# A nanobody against a bacterial cupin domain

The surface covered by this nanobody is formed largely by the β-strands of a cupin domain-containing protein from Alphaproteobacteria. It mixes nonpolar and aromatic side chains with lysines and arginines, and takes in the target's N-terminal segment. All structures and effects described here come from computation, not measurement.

Target sequence: MAELLVGPTPQCRNHGDYKSSDGELMVGTWDSTPYYRRAMAYRHYELMYLLDGGVTFIDAAGTEGTFVKEDIFLVEQGASCSWDSQVHVKKVYCIYRPA

Starting nanobody: QVQLVESGGGLVQPGGSLRLSCAASRSNLSFYDTGWYRQAPGKERESVASHDVFGDINYADSVKGRFTISRDNAKNTVYLQMNSLKPEDTAVYYCTTSGIYSPVPSWGQGTQVTVSS

Folding the sequences together gives this model.
């Protein structure tokens, strides 16, 4: 994980609100100072609801997606994308990893 | 910030067993990836075992079949059961956690394991 960071280490906070008994579903909130993370393959589905800030994702094909406050979007399991946040970001996440 | 305290290290003869514990505070471990690393004198730190937030477990080849990682969510503790210990397992063992999105792990202080006759 740390090996994918470019530049200063961010300060992140995670607050887990719910985890299903089978461990497949997690819901929580997260926030972080700005950072750039090189492409990572997502092992799970993740619905993100941005409460503040913005982030740009770049996938393996070079397609960019920029999302801002109040956007809701899904990162699909198996997606390979980078993370680029230039401001503080806060989000609600719903993570699903089917067995 | 997660706080981690390892325990259970010590001196043991070859073929013996030890169980390492890593008690966490200030955070619920079930929302984190957890793992064990070790560092022997003059060697680089290496991953020994990992237990991610989804329940996937991985081991270094050198310990497969001998070491078992487990987690007790009620006690907020991760364990490393080490069986059939060899002199090559002598090292300081560290437990780690990382957040779901945090690129920087938290580390415990380490616990010494020495395997010698």

Residues are numbered sequentially along each chain, not by an antibody convention. Each variant is built on and compared with the template, the best design so far.

At the start, the binder's CDR1 loop lies against target G16, Y18 and K19. CDR2 brings F54 to target M26, H44, I95 and R97, with D52 and D56 pairing with target arginines. CDR3 reaches from target I95 and W30 to the N-terminal segment.

## The three binding loops

V104S leaves predicted binding about the same, so the template stays. In CDR3, valine rests on target T9, which the smaller, polar serine only grazes. This contact seems to contribute little.

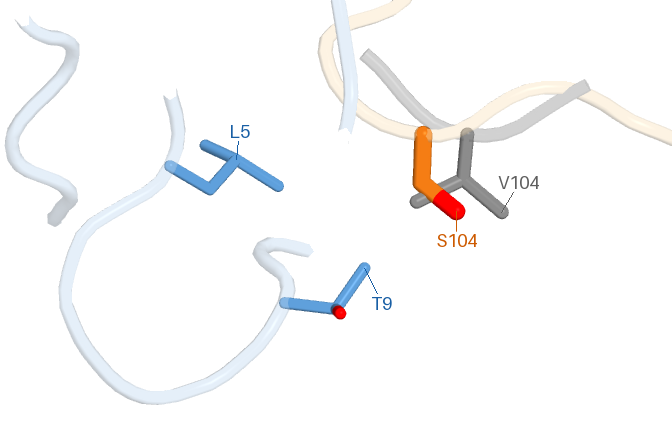
V104S beside target L5 and T9, with the old side chain gray, the new one orange and target residues blue. These views use one predicted model apiece and draw its polar contacts as dashes; a bond that most other predictions lack is treated as absent in the text.

F31L/D56E/I100L/S102T is predicted to weaken binding. Binder L31 and E56 keep their predecessors' partners, L100 adds target H44, and T102 hydrogen-bonds to target W30. However, the pose shifts and binder Y101 loses its packing against target W30 and Y93. Conservative swaps can together move a binder, though none can be blamed individually here.

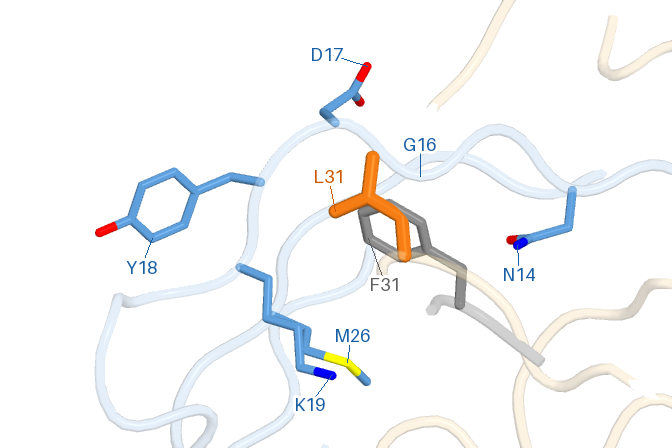
F31L with target N14, G16, Y18, K19 and M26.

With F31G/I100P, predicted binding weakens sharply, and no reliable pose emerges. Glycine removes the ring lying on target G16, Y18 and K19, while proline replaces a contact with target I95 and restricts the CDR3 backbone. Either could be responsible.

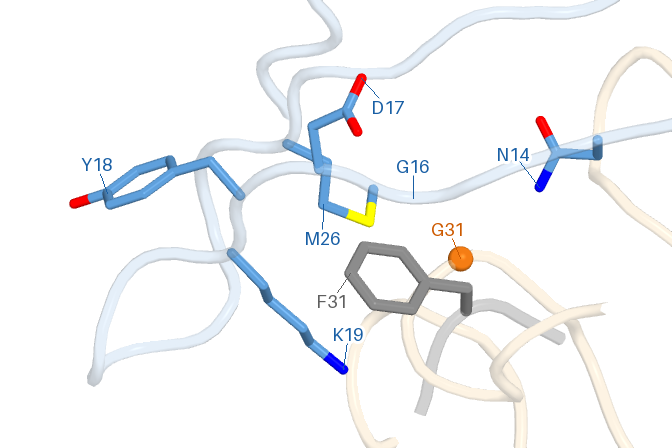
F31G with target G16, Y18, K19 and their neighbors.

F54Y/I100S is predicted to weaken binding. The tyrosine gains a hydrogen bond to target H44, but both swapped positions lose their packing against target I95. A new polar bond may be poor compensation for uncovering a nonpolar side chain.

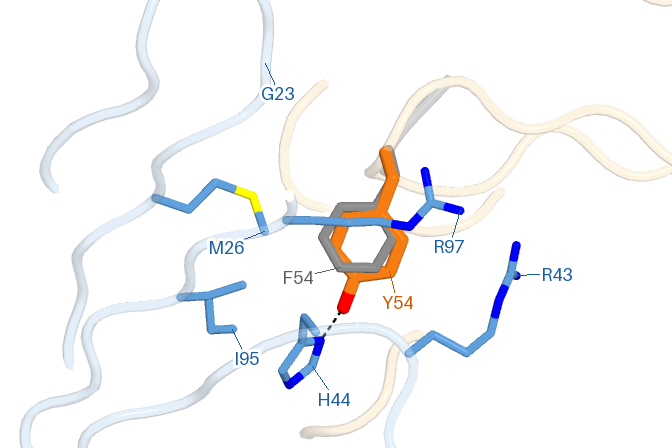
F54Y among target M26, R43, H44, I95 and R97.

Predicted binding is far weaker for F54L/Y101R, which yields no dependable pose. Two rings that packed around target I95 disappear together, and the arginine brings positive charge to a site that includes target K91. Their separate effects are unknown.

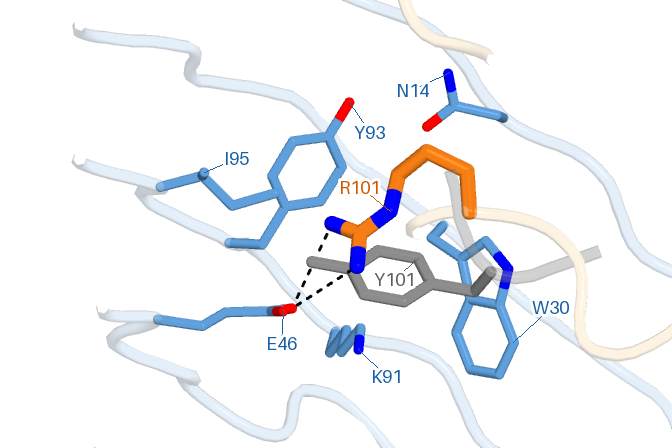
Y101R with target W30, E46, K91, Y93 and I95.

Y101F is predicted to strengthen binding and becomes the template. Removing the hydroxyl ends the hydrogen bond to target E46 and the contact with K91. The ring stays on target W30, Y93 and I95 and adds N14, while its backbone bonds to W30. Binder F31 also reaches target M26. The plain ring may settle better without a hydroxyl to accommodate.

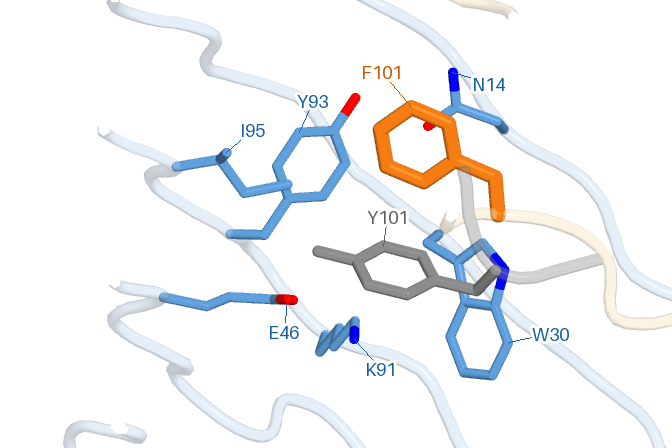
Y101F with target N14, W30, E46, K91, Y93 and I95.

## CDR1 and the surrounding contacts

F31S/V104G makes no appreciable difference to predicted binding and is not kept. Serine trades the ring's packing on target G16, Y18, K19 and M26 for a hydrogen bond to N14, and glycine scarcely reaches target T9. The new bond may offset some lost packing, but the contacts do not fully explain this tolerance.

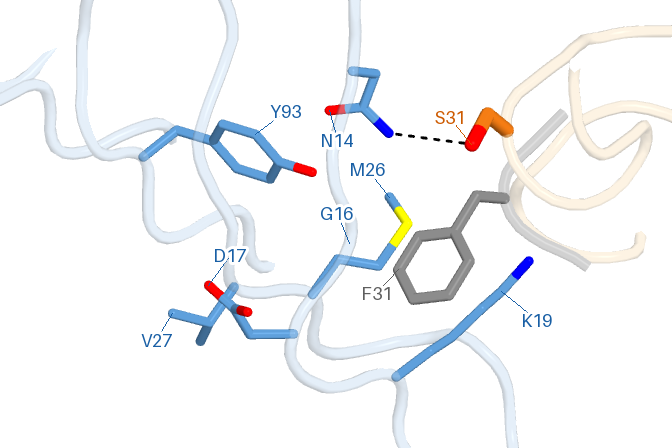
F31S with target N14, G16, K19, M26 and nearby residues.

S30I/D52E is predicted to strengthen binding, and both swaps enter the template. Binder I30 retains the backbone hydrogen bond to target K19 and adds packing against it, plausibly because lysine's long hydrocarbon stem suits a nonpolar neighbor. Binder E52 preserves the salt bridge to target R43. The gain belongs to the pair.

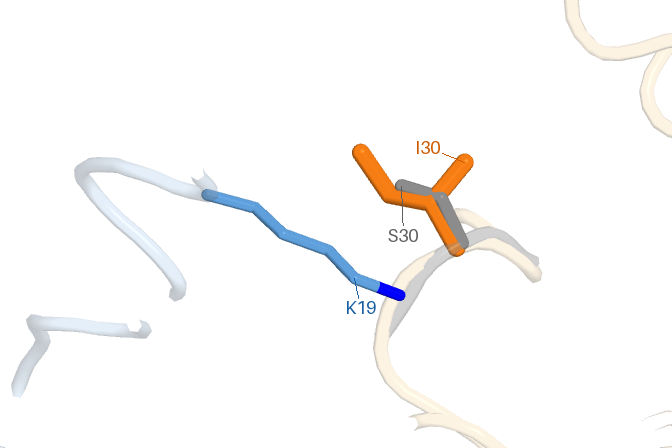
S30I beside target K19.

D33R/I100V/F101W/S102H is predicted to weaken binding greatly, leaving no trustworthy pose. In this template, binder D33 forms a salt bridge with target R43, so arginine could turn attraction into repulsion. Larger side chains at binder positions 101 and 102 might also crowd the interface, but the causes cannot be separated.

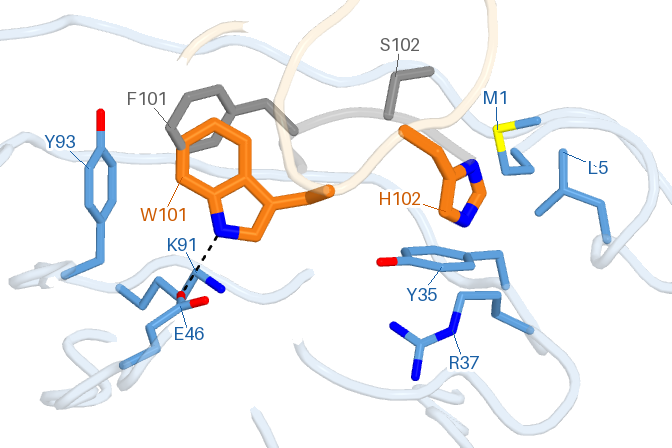
F101W and S102H with target M1, Y35, R37, E46, K91 and Y93.

For F101Y/V104L, the prediction is weaker binding. The restored hydroxyl bonds to target E46 and K91, but the ring leaves N14, and binder L104 lacks valine's contact with target A2. The result agrees with the earlier preference for phenylalanine at 101, although the leucine may contribute.

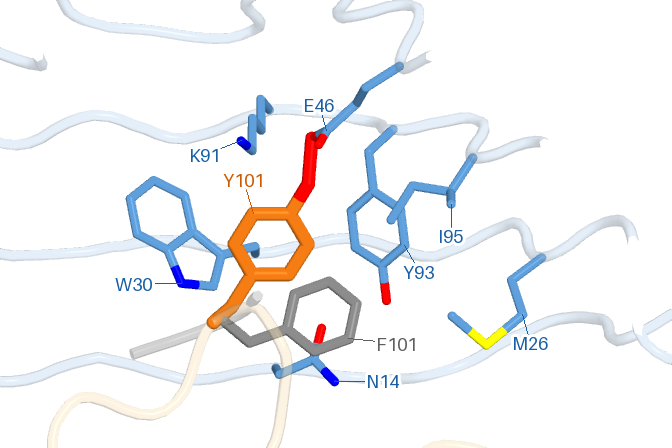
F101Y with target N14, W30, E46, K91 and Y93.

F31L alone is predicted to weaken binding severely. Leucine touches target M26 and Y93 but leaves G16, Y18 and K19, and binder I30 loses its backbone bond to K19. New bonds from binder S27 and N28 to target N14 suggest that CDR1 has rearranged. Since serine was tolerated in an earlier pair, the trouble may be this rearrangement more than the missing ring itself.

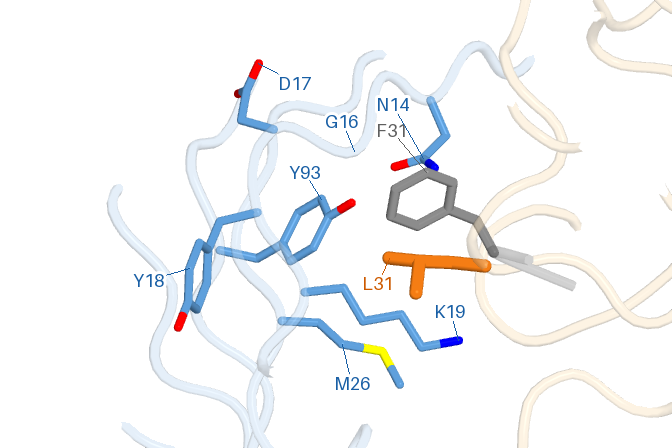
F31L with target G16, Y18, K19, M26 and Y93.

## The CDR2 tip, CDR3 and the target's arginines

F54Y by itself causes a large drop in predicted binding. Phenylalanine contacts target M26, R43, H44, I95 and R97, whereas tyrosine keeps only M26 and R97. As in the earlier variant with this swap, the ring leaves I95, suggesting that the hydroxyl displaces it.

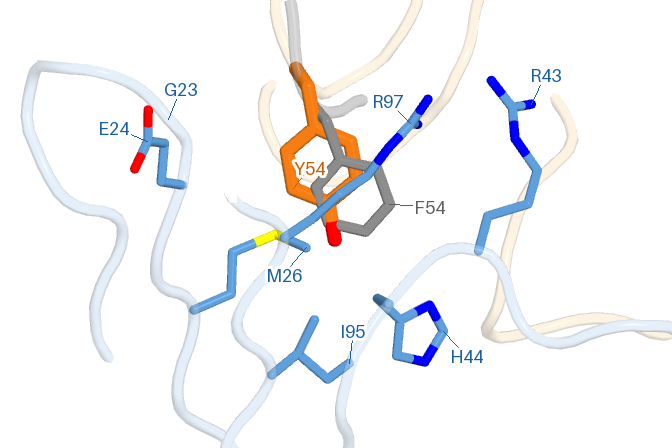
F54Y with target M26, R43, H44, I95 and R97.

P103Y is predicted to weaken binding. Tyrosine keeps target L5 and Y35, adds M1 and hydrogen-bonds to R37, but gives up proline's packing on target P10 and its backbone bond to A2. Compact, rigid proline probably holds CDR3 in a better shape.

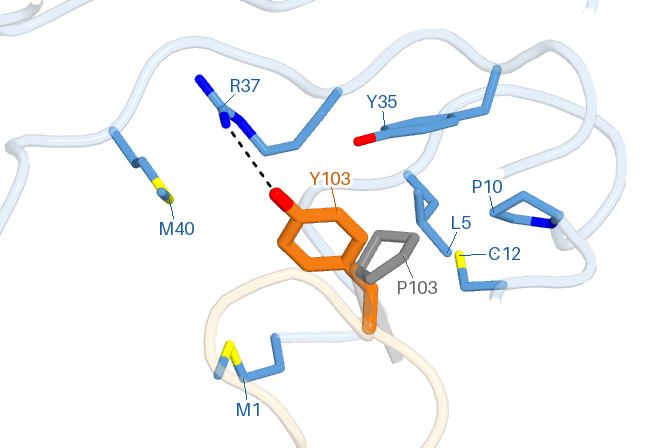
P103Y with target M1, L5, P10, Y35 and R37.

D33S also lowers predicted binding. Serine makes no lasting target contact, so the salt bridge to target R43 is gone, and binder F54 loses R43 too. In this pose, the aspartate may hold that arginine where the ring can use it.

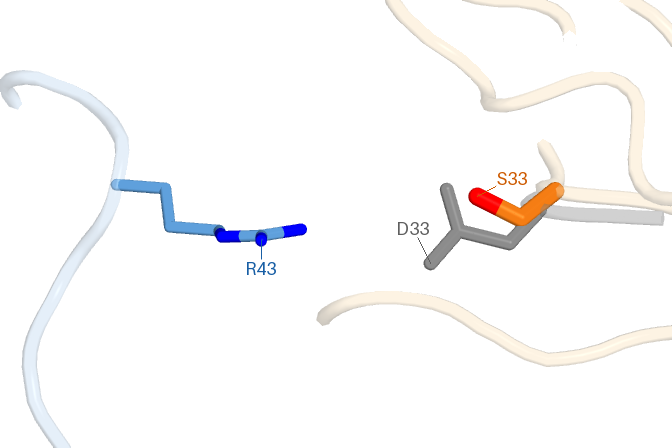
D33S beside target R43.

E52D/I100V/F101N/P105I is predicted to strengthen binding and becomes the template, in a shifted pose. Binder N101 leaves the aromatic site by target W30, packs against M40 and Y42, and hydrogen-bonds to the target's A41 backbone and, through its own backbone, to R37. Binder I105 reaches target C12 and N14, whereas proline only brushed A2, and V100 keeps target H44 and I95.

In CDR1, binder F31 and Y32 gain hydrogen bonds to target N14, while positions 33 and 52 lose their salt bridges to target R43. The new arrangement apparently outweighs those losses, though no single swap can claim the credit.

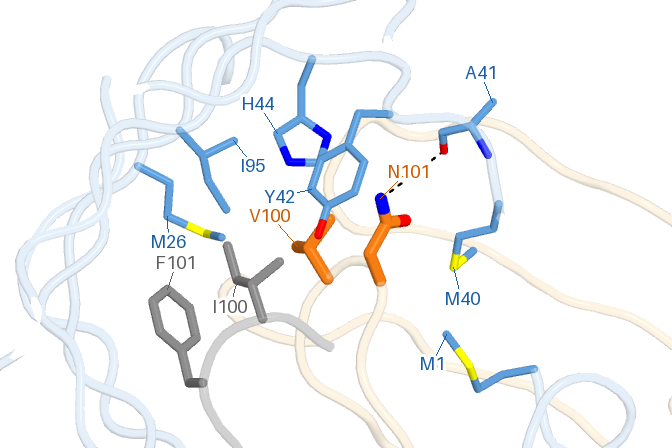
F101N and I100V with target M40, A41, Y42, H44 and I95, the old binder overlaid on the new pose.

## The patches around target I95 and W30

F54R is predicted to weaken binding. Arginine abandons target H44 and I95 for G23 and a bond to the P98 backbone, and sits close to the like charge of target R97. Lost packing and repulsion may both count.

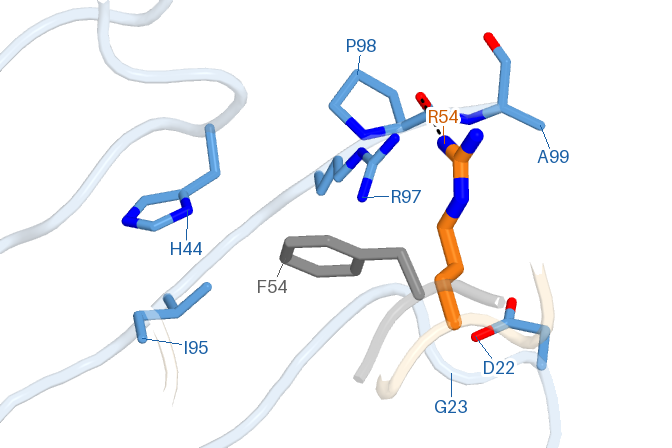
F54R with target G23, H44, I95, R97 and P98.

With S102M, predicted binding weakens. Methionine packs against target W30 and W83 but cannot reproduce serine's hydrogen bond to W30, and binder F31 loses its backbone bond to target N14. Added nonpolar contact does not appear to repay these losses.

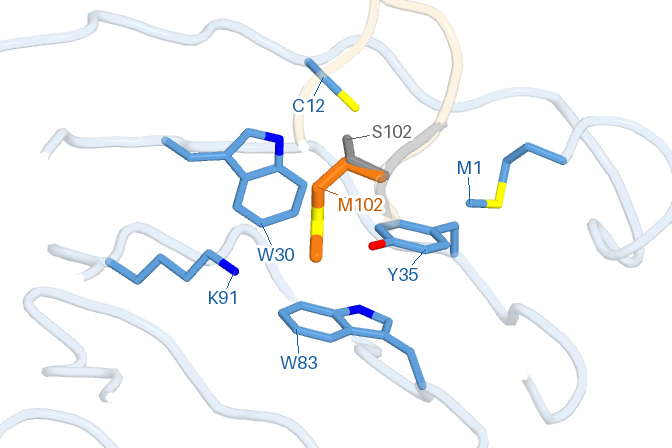
S102M with target W30, W83 and surrounding residues.

F54Q is likewise predicted to weaken binding. Glutamine hydrogen-bonds to target G23 and R97 but leaves H44 and I95. Because this neutral side chain also falls short, lost packing is a more general explanation at this position than charge repulsion.

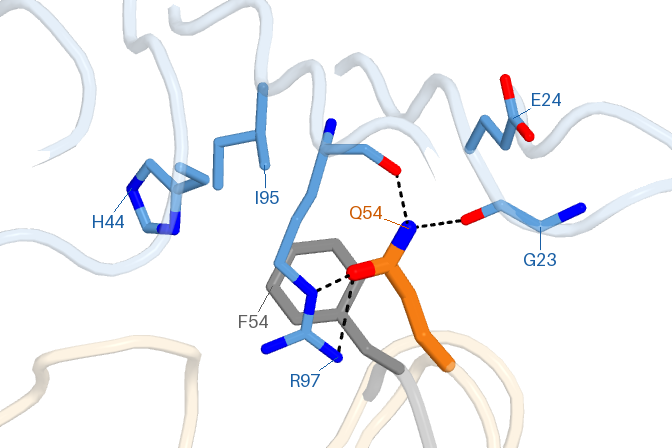
F54Q with target G23, H44, I95 and R97.

Y32F/S102L is predicted to weaken binding markedly. Both side chains still touch their partners, target N14 and W30 respectively, but each loses a hydroxyl and its hydrogen bond. Binder N101 also loses target R37, A41 and Y42. The hydroxyls may help position the loops, though their shares are unresolved.

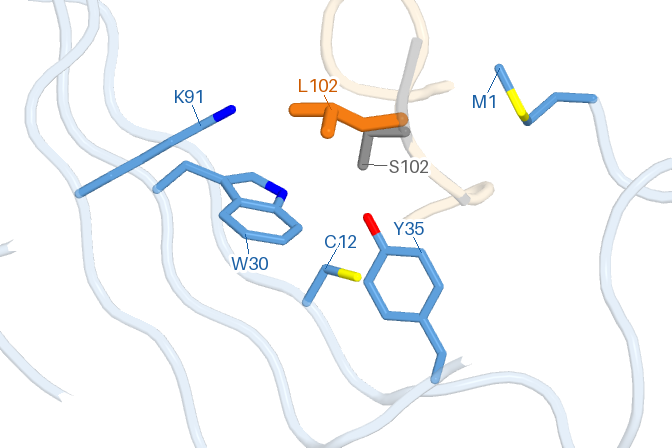
S102L with target M1, C12, W30, Y35 and K91.

## What this target wants from a binder

The best design is the template produced by E52D/I100V/F101N/P105I. It differs from the start by S30I/I100V/Y101N/P105I, has a confidently modelled interface, and is predicted to bind far more strongly.

Final nanobody: QVQLVESGGGLVQPGGSLRLSCAASRSNLIFYDTGWYRQAPGKERESVASHDVFGDINYADSVKGRFTISRDNAKNTVYLQMNSLKPEDTAVYYCTTSGVNSPVISWGQGTQVTVSS

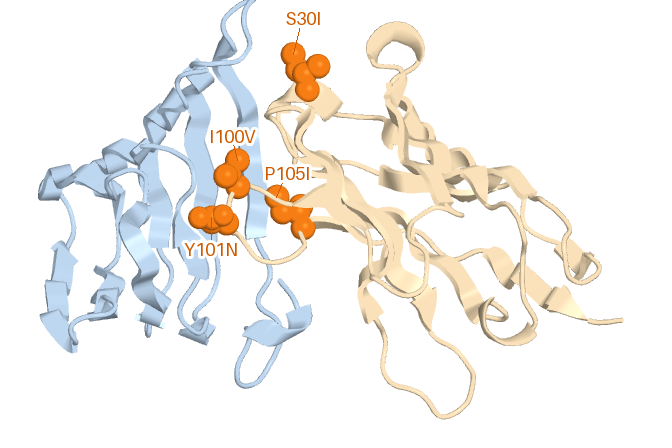
The final complex, with the target pale blue, the binder pale orange and side chains that differ from the start as orange spheres.

The predictions favor nonpolar cover for target H44 and I95, supplied by phenylalanine at binder position 54 and an aliphatic residue at 100. In CDR1, they favor I30 and F31 along target K19, with Y32 bonding to the target's N14 backbone. Binder D56 maintains a salt bridge with target R97.

In CDR3, the favored arrangement has a small hydrogen-bonding serine at 102 against target W30, proline at 103 against target L5, P10 and Y35, and isoleucine at 105 against target C12 and N14. Position 101 depends on the pose: phenylalanine is preferred to tyrosine beside target W30, while asparagine suits the backbone of target A41 in the final arrangement. Binder D33 similarly helps in the earlier pose, where it reaches target R43.

The predictions argue against tyrosine, arginine or glutamine at binder position 54, leucine at 31, tyrosine at 103 and bulky nonpolar residues at 102. More broadly, they discourage trading packing on target I95 for extra hydrogen bonds, or removing the hydroxyls that meet target N14 and W30.